Design review of a minibinder against a Hymenobacter DUF3630 family protein

Target, a DUF3630 family protein from Hymenobacter: MQIDFIEPWAAVGGEQASIEEELRRELSSDNALYGINLRALGRRVDCDDVLFETLSENVNFRLALVHLTWSGMAELRLWPSTKLFANTEEFVTQMLMDAQGYNS

Starting binder: MEREREREKLRRRRLRLRSRAISFFERFLALYFEYREQGEDFSDPEVREELRDLFNRFLDALEEFLAVQ

Structure prediction before any mutation:
């Protein structure tokens, strides 16, 4: 999957493994993303939001925006907070909104 | 041009740290009011520790933000 990120979104670089490892640490068995095979694609430079793609065919979403806490441990309740997208176009709408807020 | 890139990297780091601190404080308030709506009297030490942990994470994030100033 390829997405042309615009600021404040940027493609993950050498930090991909660290981000994916942190997500695994933060997800409890109660989280909807628990056990789903996810790959980091992009992240915001101005906050802890990360975009993941699902590598599984049997889920009803293609992308997940996750607000990492960087606690290094399993989170409770609804954290890390997550927004799911069925396709790239839904995320692009979010990214354009984020760009507007970042520049204002 | 190298100085300009360094200033932008610092600015972005300050924004991330500020966002992190605000996020933890907002989570602390949200959790507190959720418990209040449930009729919590805060005698349960696990409830108090949960709230304390969020506030300490806010304080840690705030200190990190201030150190980058």
């Amino acid at each position: 999957m390829q997405i042309d990120f615009i600021e404040p979104w940027a493609a993950v670089g050498g930090e991909q493994a660290s981000i994916e490892e942190e997500l695994r640490r933060e997800l409890s068995s109660d989280n909807a993303l628990y056990g789903i095979n996810l790959r980091a694609l992009g992240r915001r430079v101005d906050c802890d939001d990360v975009l993941f793609e699902t590598l599984s065919e049997n889920v009803n979403f293609r992308l997940a925006l996750v607000h990492l806490t960087w606690s290094g441990m399993a989170e409770l309740r609804l954290w890390p907070s997550t927004k799911l997208f069925a396709n790239t176009e839904e995320f692009v709408t979010q990214m354009l909104m984020d760009a507007q807020g970042y520049n204002s | 041009m190298e100085r300009e890139r360094e200033r932008e990297k610092l600015r972005r780091r300050r924004l991330r740290l500020r966002s992190r601190a605000i996020s933890f404080f907002e989570r602390f308030l949200a959790l507190y009011f959720e418990y209040r709506e449930q009729g919590e009297d805060f005698s349960d030490p696990e409830v108090r520790e949960e709230l304390r942990d969020l506030f300490n994470r806010f304080l840690d994030a705030l200190e990190e933000f201030l150190a980058v100033q």

All structures and outcomes described here were computed, and none was measured in an experiment.

1. Changing Arg27 to Val and Arg57 to His gave a variant that ranked lower than the starting design. Both arginines had formed salt bridges with the target's Glu75, and Arg27 had also rested against its Trp79. The variant could not be placed reliably on the target. Leaving Glu75 without its positive partners was a plausible cause, though the changes were not tested separately.

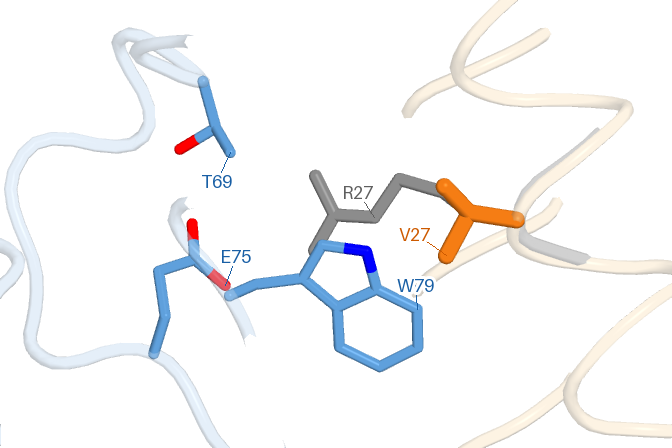
Arg27 to Val, overlaid on the starting pose near target Thr69, Glu75 and Trp79, with the old side chain gray, the new one orange and target residues blue. These views use one predicted model apiece and draw its polar contacts as dashes; some don't hold up in repeat predictions, and the text doesn't count them.

2. With Glu8 to His and Leu15 to Met, the ranking was essentially unchanged. His8 removed a negative charge from beside the target's Glu7 but found no lasting partner. Met15 kept the leucine's contact with target Asp46 and also reached Tyr102. Neither apparent benefit showed in the outcome.

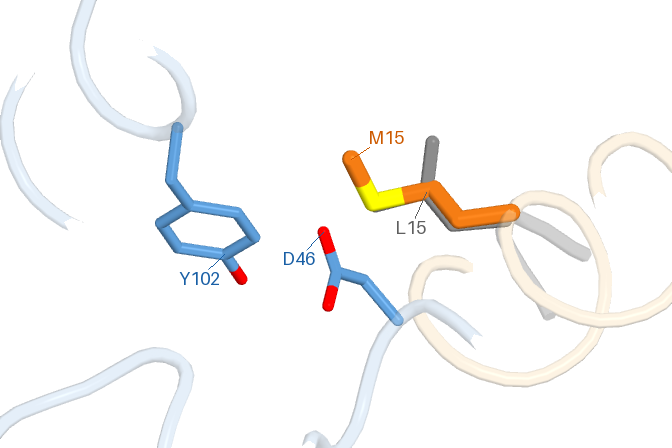
Leu15 to Met, with target Asp46 and Tyr102.

3. Glu50 to Thr, on the binder's second helix, ranked about level with the starting design. The salt bridge to target Arg77 disappeared, as did the binder's Tyr35 hydrogen bond to that residue, and binder Leu31 shifted from Arg77 to Leu76. The Glu50 salt bridge therefore seemed dispensable.

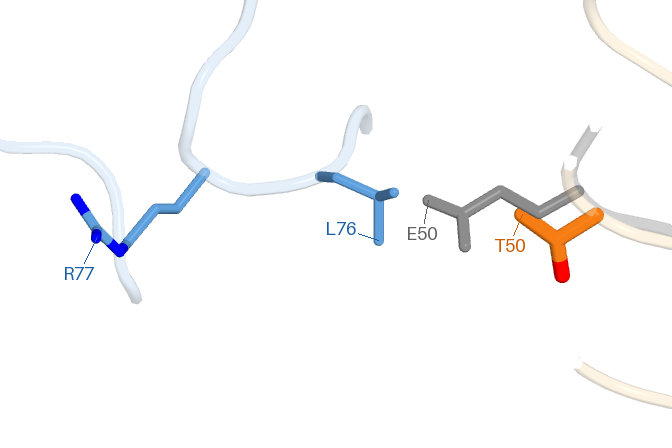
Glu50 to Thr, with target Leu76 and Arg77.

4. Ser19 to Phe, on the first helix, was expected to make a weaker binder. Serine had sat against the target's Cys47, and the ring touched both Cys47 and His67. The added contact did not account for the drop.

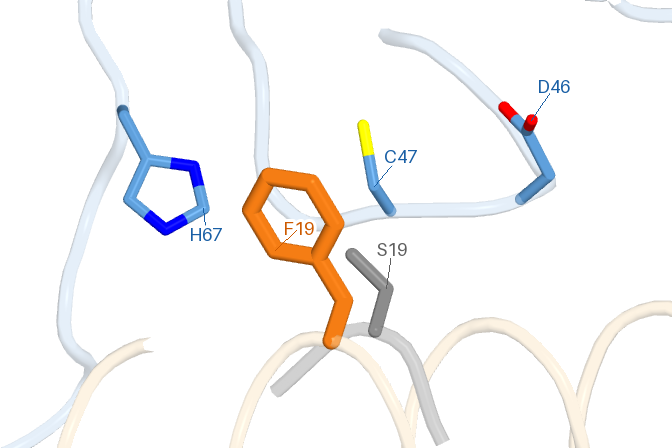
Ser19 to Phe, with target Asp46, Cys47 and His67.

5. The variant with Arg12 to His and Glu50 to Tyr ranked higher and became the current lead. His12 stayed against the target's Val45 but gave up the salt bridge to Glu7. Tyr50 exchanged the salt bridge to target Arg77 for packing against Leu76. Exposed salt bridges often contribute little because water competes for the charges, which may explain why both could be spared.

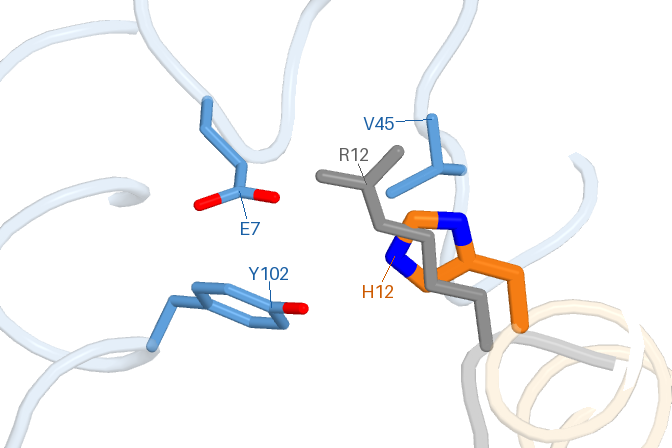
Arg12 to His, with target Glu7, Val45 and Tyr102.

6. Leu15 to Phe together with Arg20 to Glu ranked far below the current lead, and no dependable binding mode emerged. Leu15 had touched the target's Asp46, while Arg20 had paired with Asp48 and lain against Trp70. Placing a negative charge opposite Asp48 was the likelier problem, although Phe15 may have contributed.

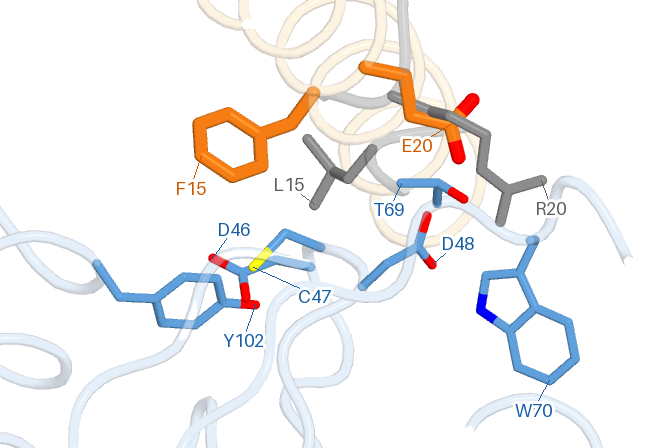
Arg20 to Glu and Leu15 to Phe, with target Asp46, Cys47, Asp48, Thr69, Trp70 and Tyr102.

7. Combining Glu8 to Asp with Phe24 to Pro gave a weaker predicted binder. Asp8 left a negative charge near the target's Glu7. Pro24 lost the ring's contact with target Thr69, and binder Arg20 came away from Trp70. Proline lacks the backbone hydrogen-bond donor a helix needs, so it may have distorted this stretch.

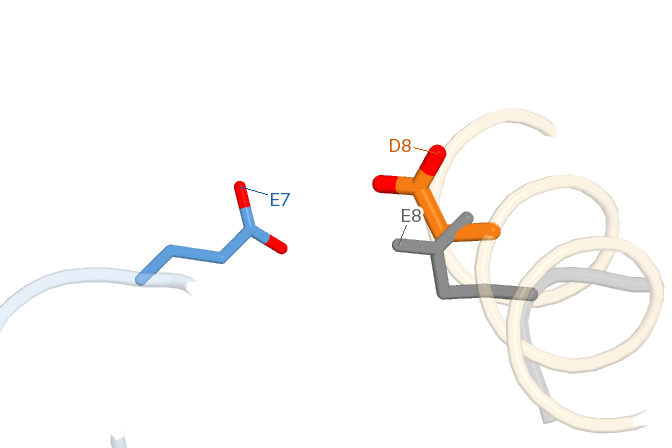
Glu8 to Asp, with target Glu7.

8. Returning His12 to Arg ranked lower than the current lead. The salt bridge to target Glu7 came back and the Val45 contact remained, but binder Phe24 lost touch with Thr69. This single change showed that histidine was favored over arginine here, perhaps because it let the helix sit better along the target.

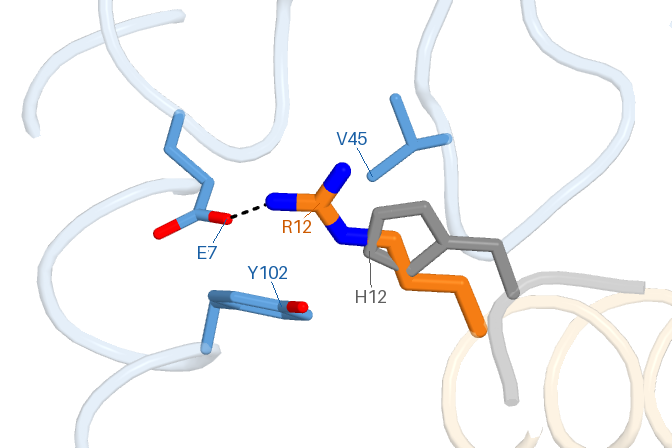
His12 to Arg, with target Glu7, Val45 and Tyr102.

9. Ser19 to Thr with Arg20 to Lys was expected to be a much weaker binder. The position of the binder became uncertain, leaving no reliable counterpart to Ser19's contact with target Cys47 or Arg20's with Asp48 and Trp70. Lysine kept the charge but lacked arginine's flat guanidinium group, which suits both carboxylates and aromatic rings. That loss may have mattered, but so may threonine's branched side chain within the helix.

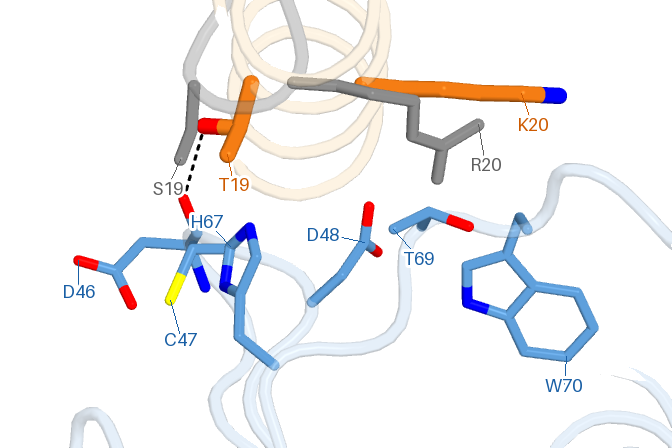
Ser19 to Thr and Arg20 to Lys, with target Asp46, Cys47, Asp48, His67, Thr69 and Trp70.

10. His12 to Ser and Arg27 to Asn together lowered the ranking. Ser12 still touched the target's Val45. In the current lead, Arg27 lay against target Trp79 and no longer paired with Glu75; Asn27 kept the Trp79 contact and added a hydrogen bond to it. Both replacements were smaller and may have covered less nonpolar surface.

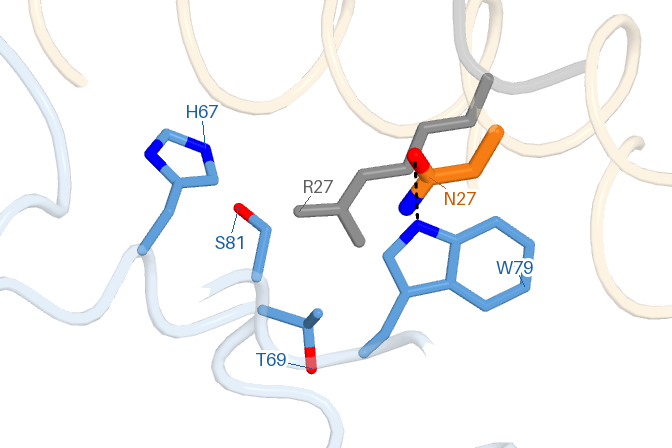
Arg27 to Asn, with target His67, Thr69, Trp79 and Ser81.

11. A variant carrying His12 to Gln and Ser19 to Tyr also ranked lower. Gln12 kept target Val45 and hydrogen-bonded to Glu7. Tyr19 kept target Cys47, touched His67 and hydrogen-bonded to Asp49 and His67, while binder Phe24 lost Thr69. The new hydrogen bonds may not have repaid the cost of removing water from those polar groups.

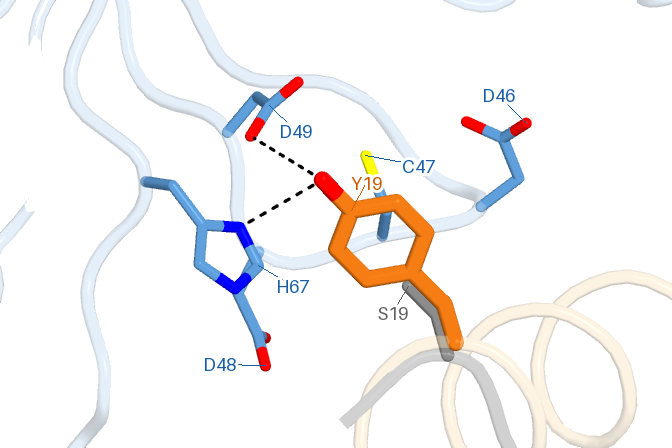
Ser19 to Tyr, with target Asp46, Cys47, Asp48, Asp49 and His67.

12. Ser19 to Trp plus Phe24 to Arg left predicted binding about the same, so the current lead was retained. Trp19 touched the target's Cys47, as serine had. Arg24 replaced packing on target Thr69 with hydrogen bonds to the backbone of Thr69 and Trp70. Either both changes were tolerated or one offset the other, so bulk alone could not be blamed for the earlier results at position 19.

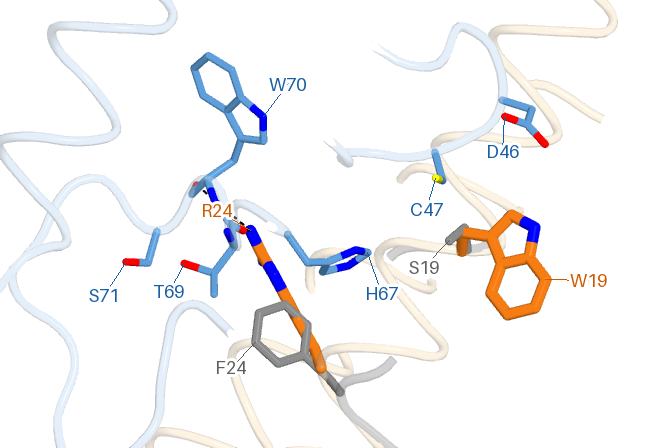
Ser19 to Trp and Phe24 to Arg, with target Asp46, Cys47, His67, Thr69, Trp70 and Ser71.

13. Arg20 to Val, on its own, ranked far lower and left the binder without a credible placement. A short, neutral valine could not pair with the target's Asp48 and was unlikely to reach Trp70. This was the clearest evidence that Arg20 anchored the interface, and it fitted both earlier variants that had replaced it.

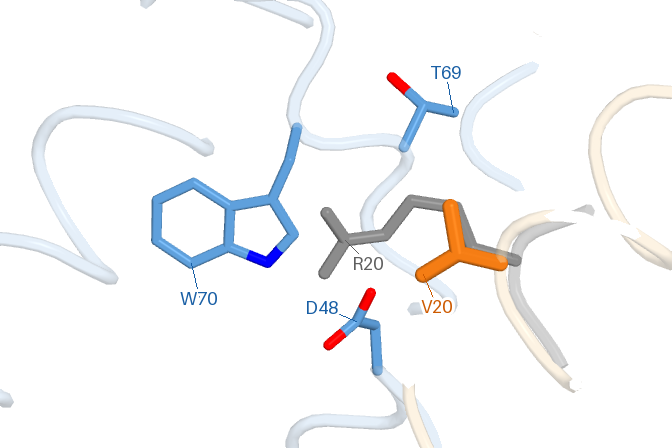
Arg20 to Val, with target Asp48, Thr69 and Trp70.

14. Changing Leu15 to Asn and Arg16 to Ile was expected to weaken binding. Asn15 still touched the target's Asp46. Ile16 kept the packing along target Val45, Asp46 and Cys47 but lost the hydrogen bond to the Val45 backbone, and binder Phe24 left Thr69. Losing that bond and a positive charge beside an acidic loop was a reasonable explanation, though Asn15 could not be excluded.

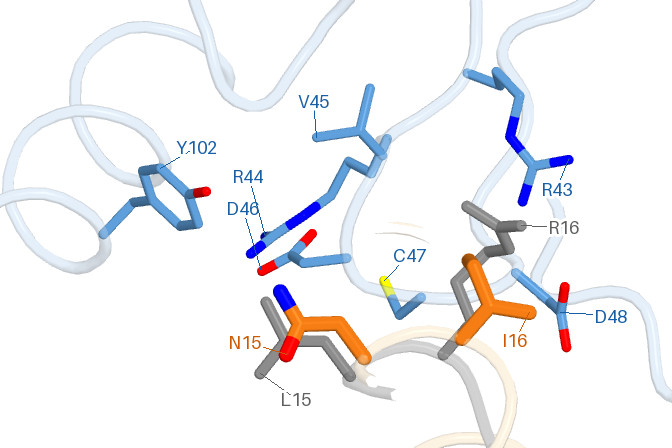
Arg16 to Ile and Leu15 to Asn, with target Arg43 through Asp48 and Tyr102.

15. Ala30 to Glu with Tyr50 to Gln ranked higher, and both changes passed into the current lead. Position 30 had no persistent target contact before or after, and Gln50 gave up the tyrosine's packing on target Leu76. The contacts offered no explanation for the gain.

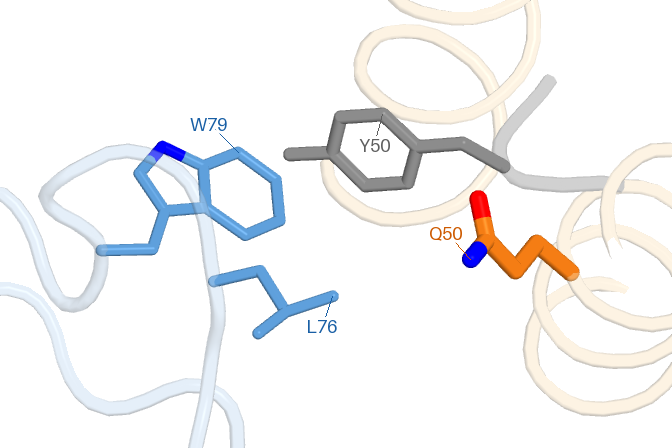
Tyr50 to Gln, with target Leu76 and Trp79.

16. Arg27 to Phe was expected to give a stronger binder, and this variant became the current lead. Both side chains lay against the target's Trp79. With no salt bridge left to lose, an aromatic ring probably offered the tryptophan a better nonpolar partner. Its broad face also set it apart from the valine and asparagine tried earlier.

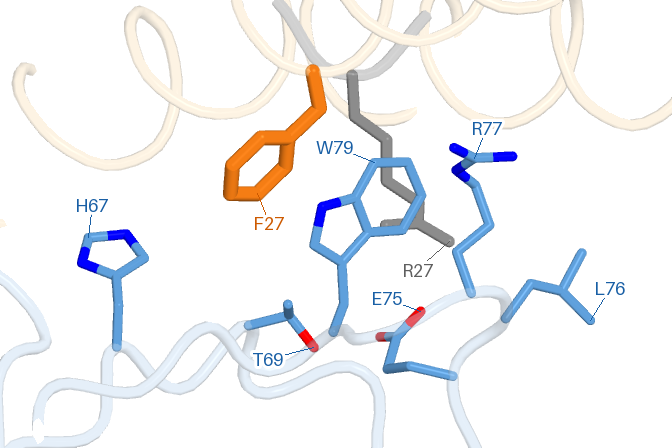
Arg27 to Phe, with target His67, Thr69, Glu75, Leu76, Arg77 and Trp79.

17. Phe24 to Asn and Glu34 to Tyr raised the ranking and were carried into the current lead. Asn24 made no lasting contact, but binder Phe27 took over the packing on target Thr69. Tyr34 replaced a salt bridge to target Arg77 with a hydrogen bond. Binder Glu30 gained a hydrogen bond to Trp79, and binder Leu31 moved from Arg77 to Leu76. The fit around this loop may have improved, but neither change could be credited alone.

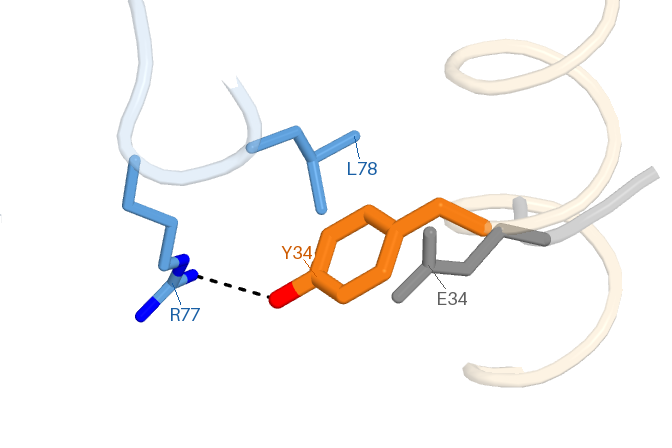
Glu34 to Tyr, with target Arg77 and Leu78.

18. Leu15 to Glu with Tyr34 to Trp ranked about the same, and neither change was kept. Glu15 retained target Asp46 and added packing and a hydrogen bond with Tyr102. Trp34 traded the hydrogen bond to target Arg77 for contact with Leu78, while binder Gln50 lost a contact it had acquired with Leu76. The gains and losses may have cancelled.

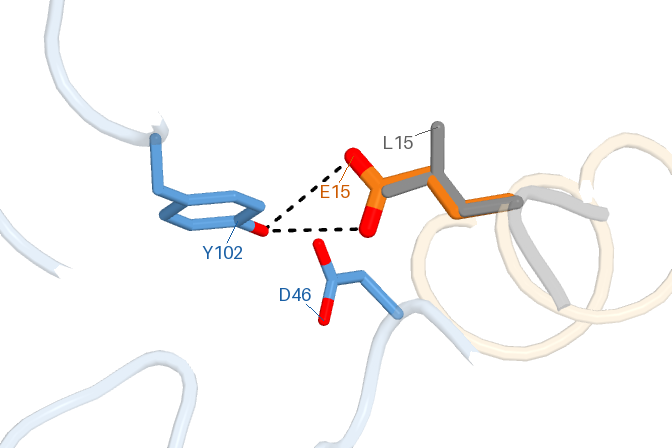
Leu15 to Glu, with target Asp46 and Tyr102.

The best design was variant 17, which ranked far higher than the start and had a confidently predicted interface. Its net changes were Arg12 to His, Phe24 to Asn, Arg27 to Phe, Ala30 to Glu, Glu34 to Tyr and Glu50 to Gln.

Final binder: MEREREREKLRHRRLRLRSRAISNFEFFLELYFYYREQGEDFSDPEVREQLRDLFNRFLDALEEFLAVQ

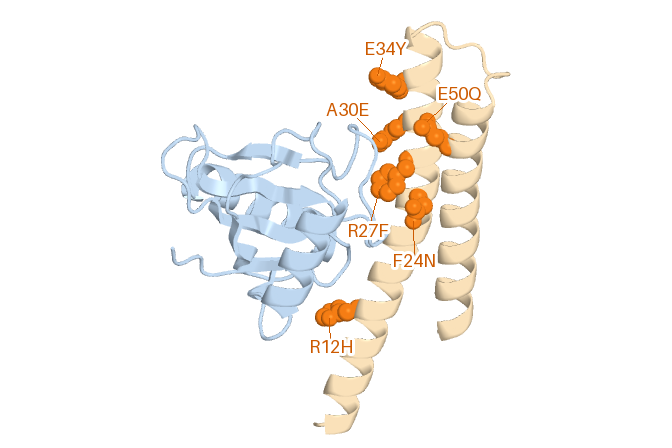
The final complex, with the target pale blue, the binder pale orange and the side chains that differ from the start as orange spheres.

The predictions favored a binder whose first helix ran from the target's acidic loop to the surface around Trp79. Binder Arg20, paired with target Asp48 and resting on Trp70, was the clearest requirement, and every variant replacing it ranked far lower. Along the same loop, they favored histidine over arginine at binder position 12, against target Val45, with weaker support for keeping Arg16 and its backbone hydrogen bond. Serine remained the safest choice at position 19, against target Cys47.

Further along, the predictions favored an aromatic ring at binder position 27, which finally lay against target His67, Thr69 and Trp79. Binder Leu31 and Leu54 also packed on Trp79, and Glu30 hydrogen-bonded to it. Binder Ser23, Tyr34 and Arg57 supplied polar partners for target His67, Arg77 and Glu75, respectively, though none was tested alone.

The predictions argued against replacing Arg20 and, less firmly, against proline within the first helix or short side chains at position 27. They gave no reason to pursue polar contacts for their own sake, since the final design had shed salt bridges to target Glu7 and Arg77, and several variants with added hydrogen bonds ranked no higher.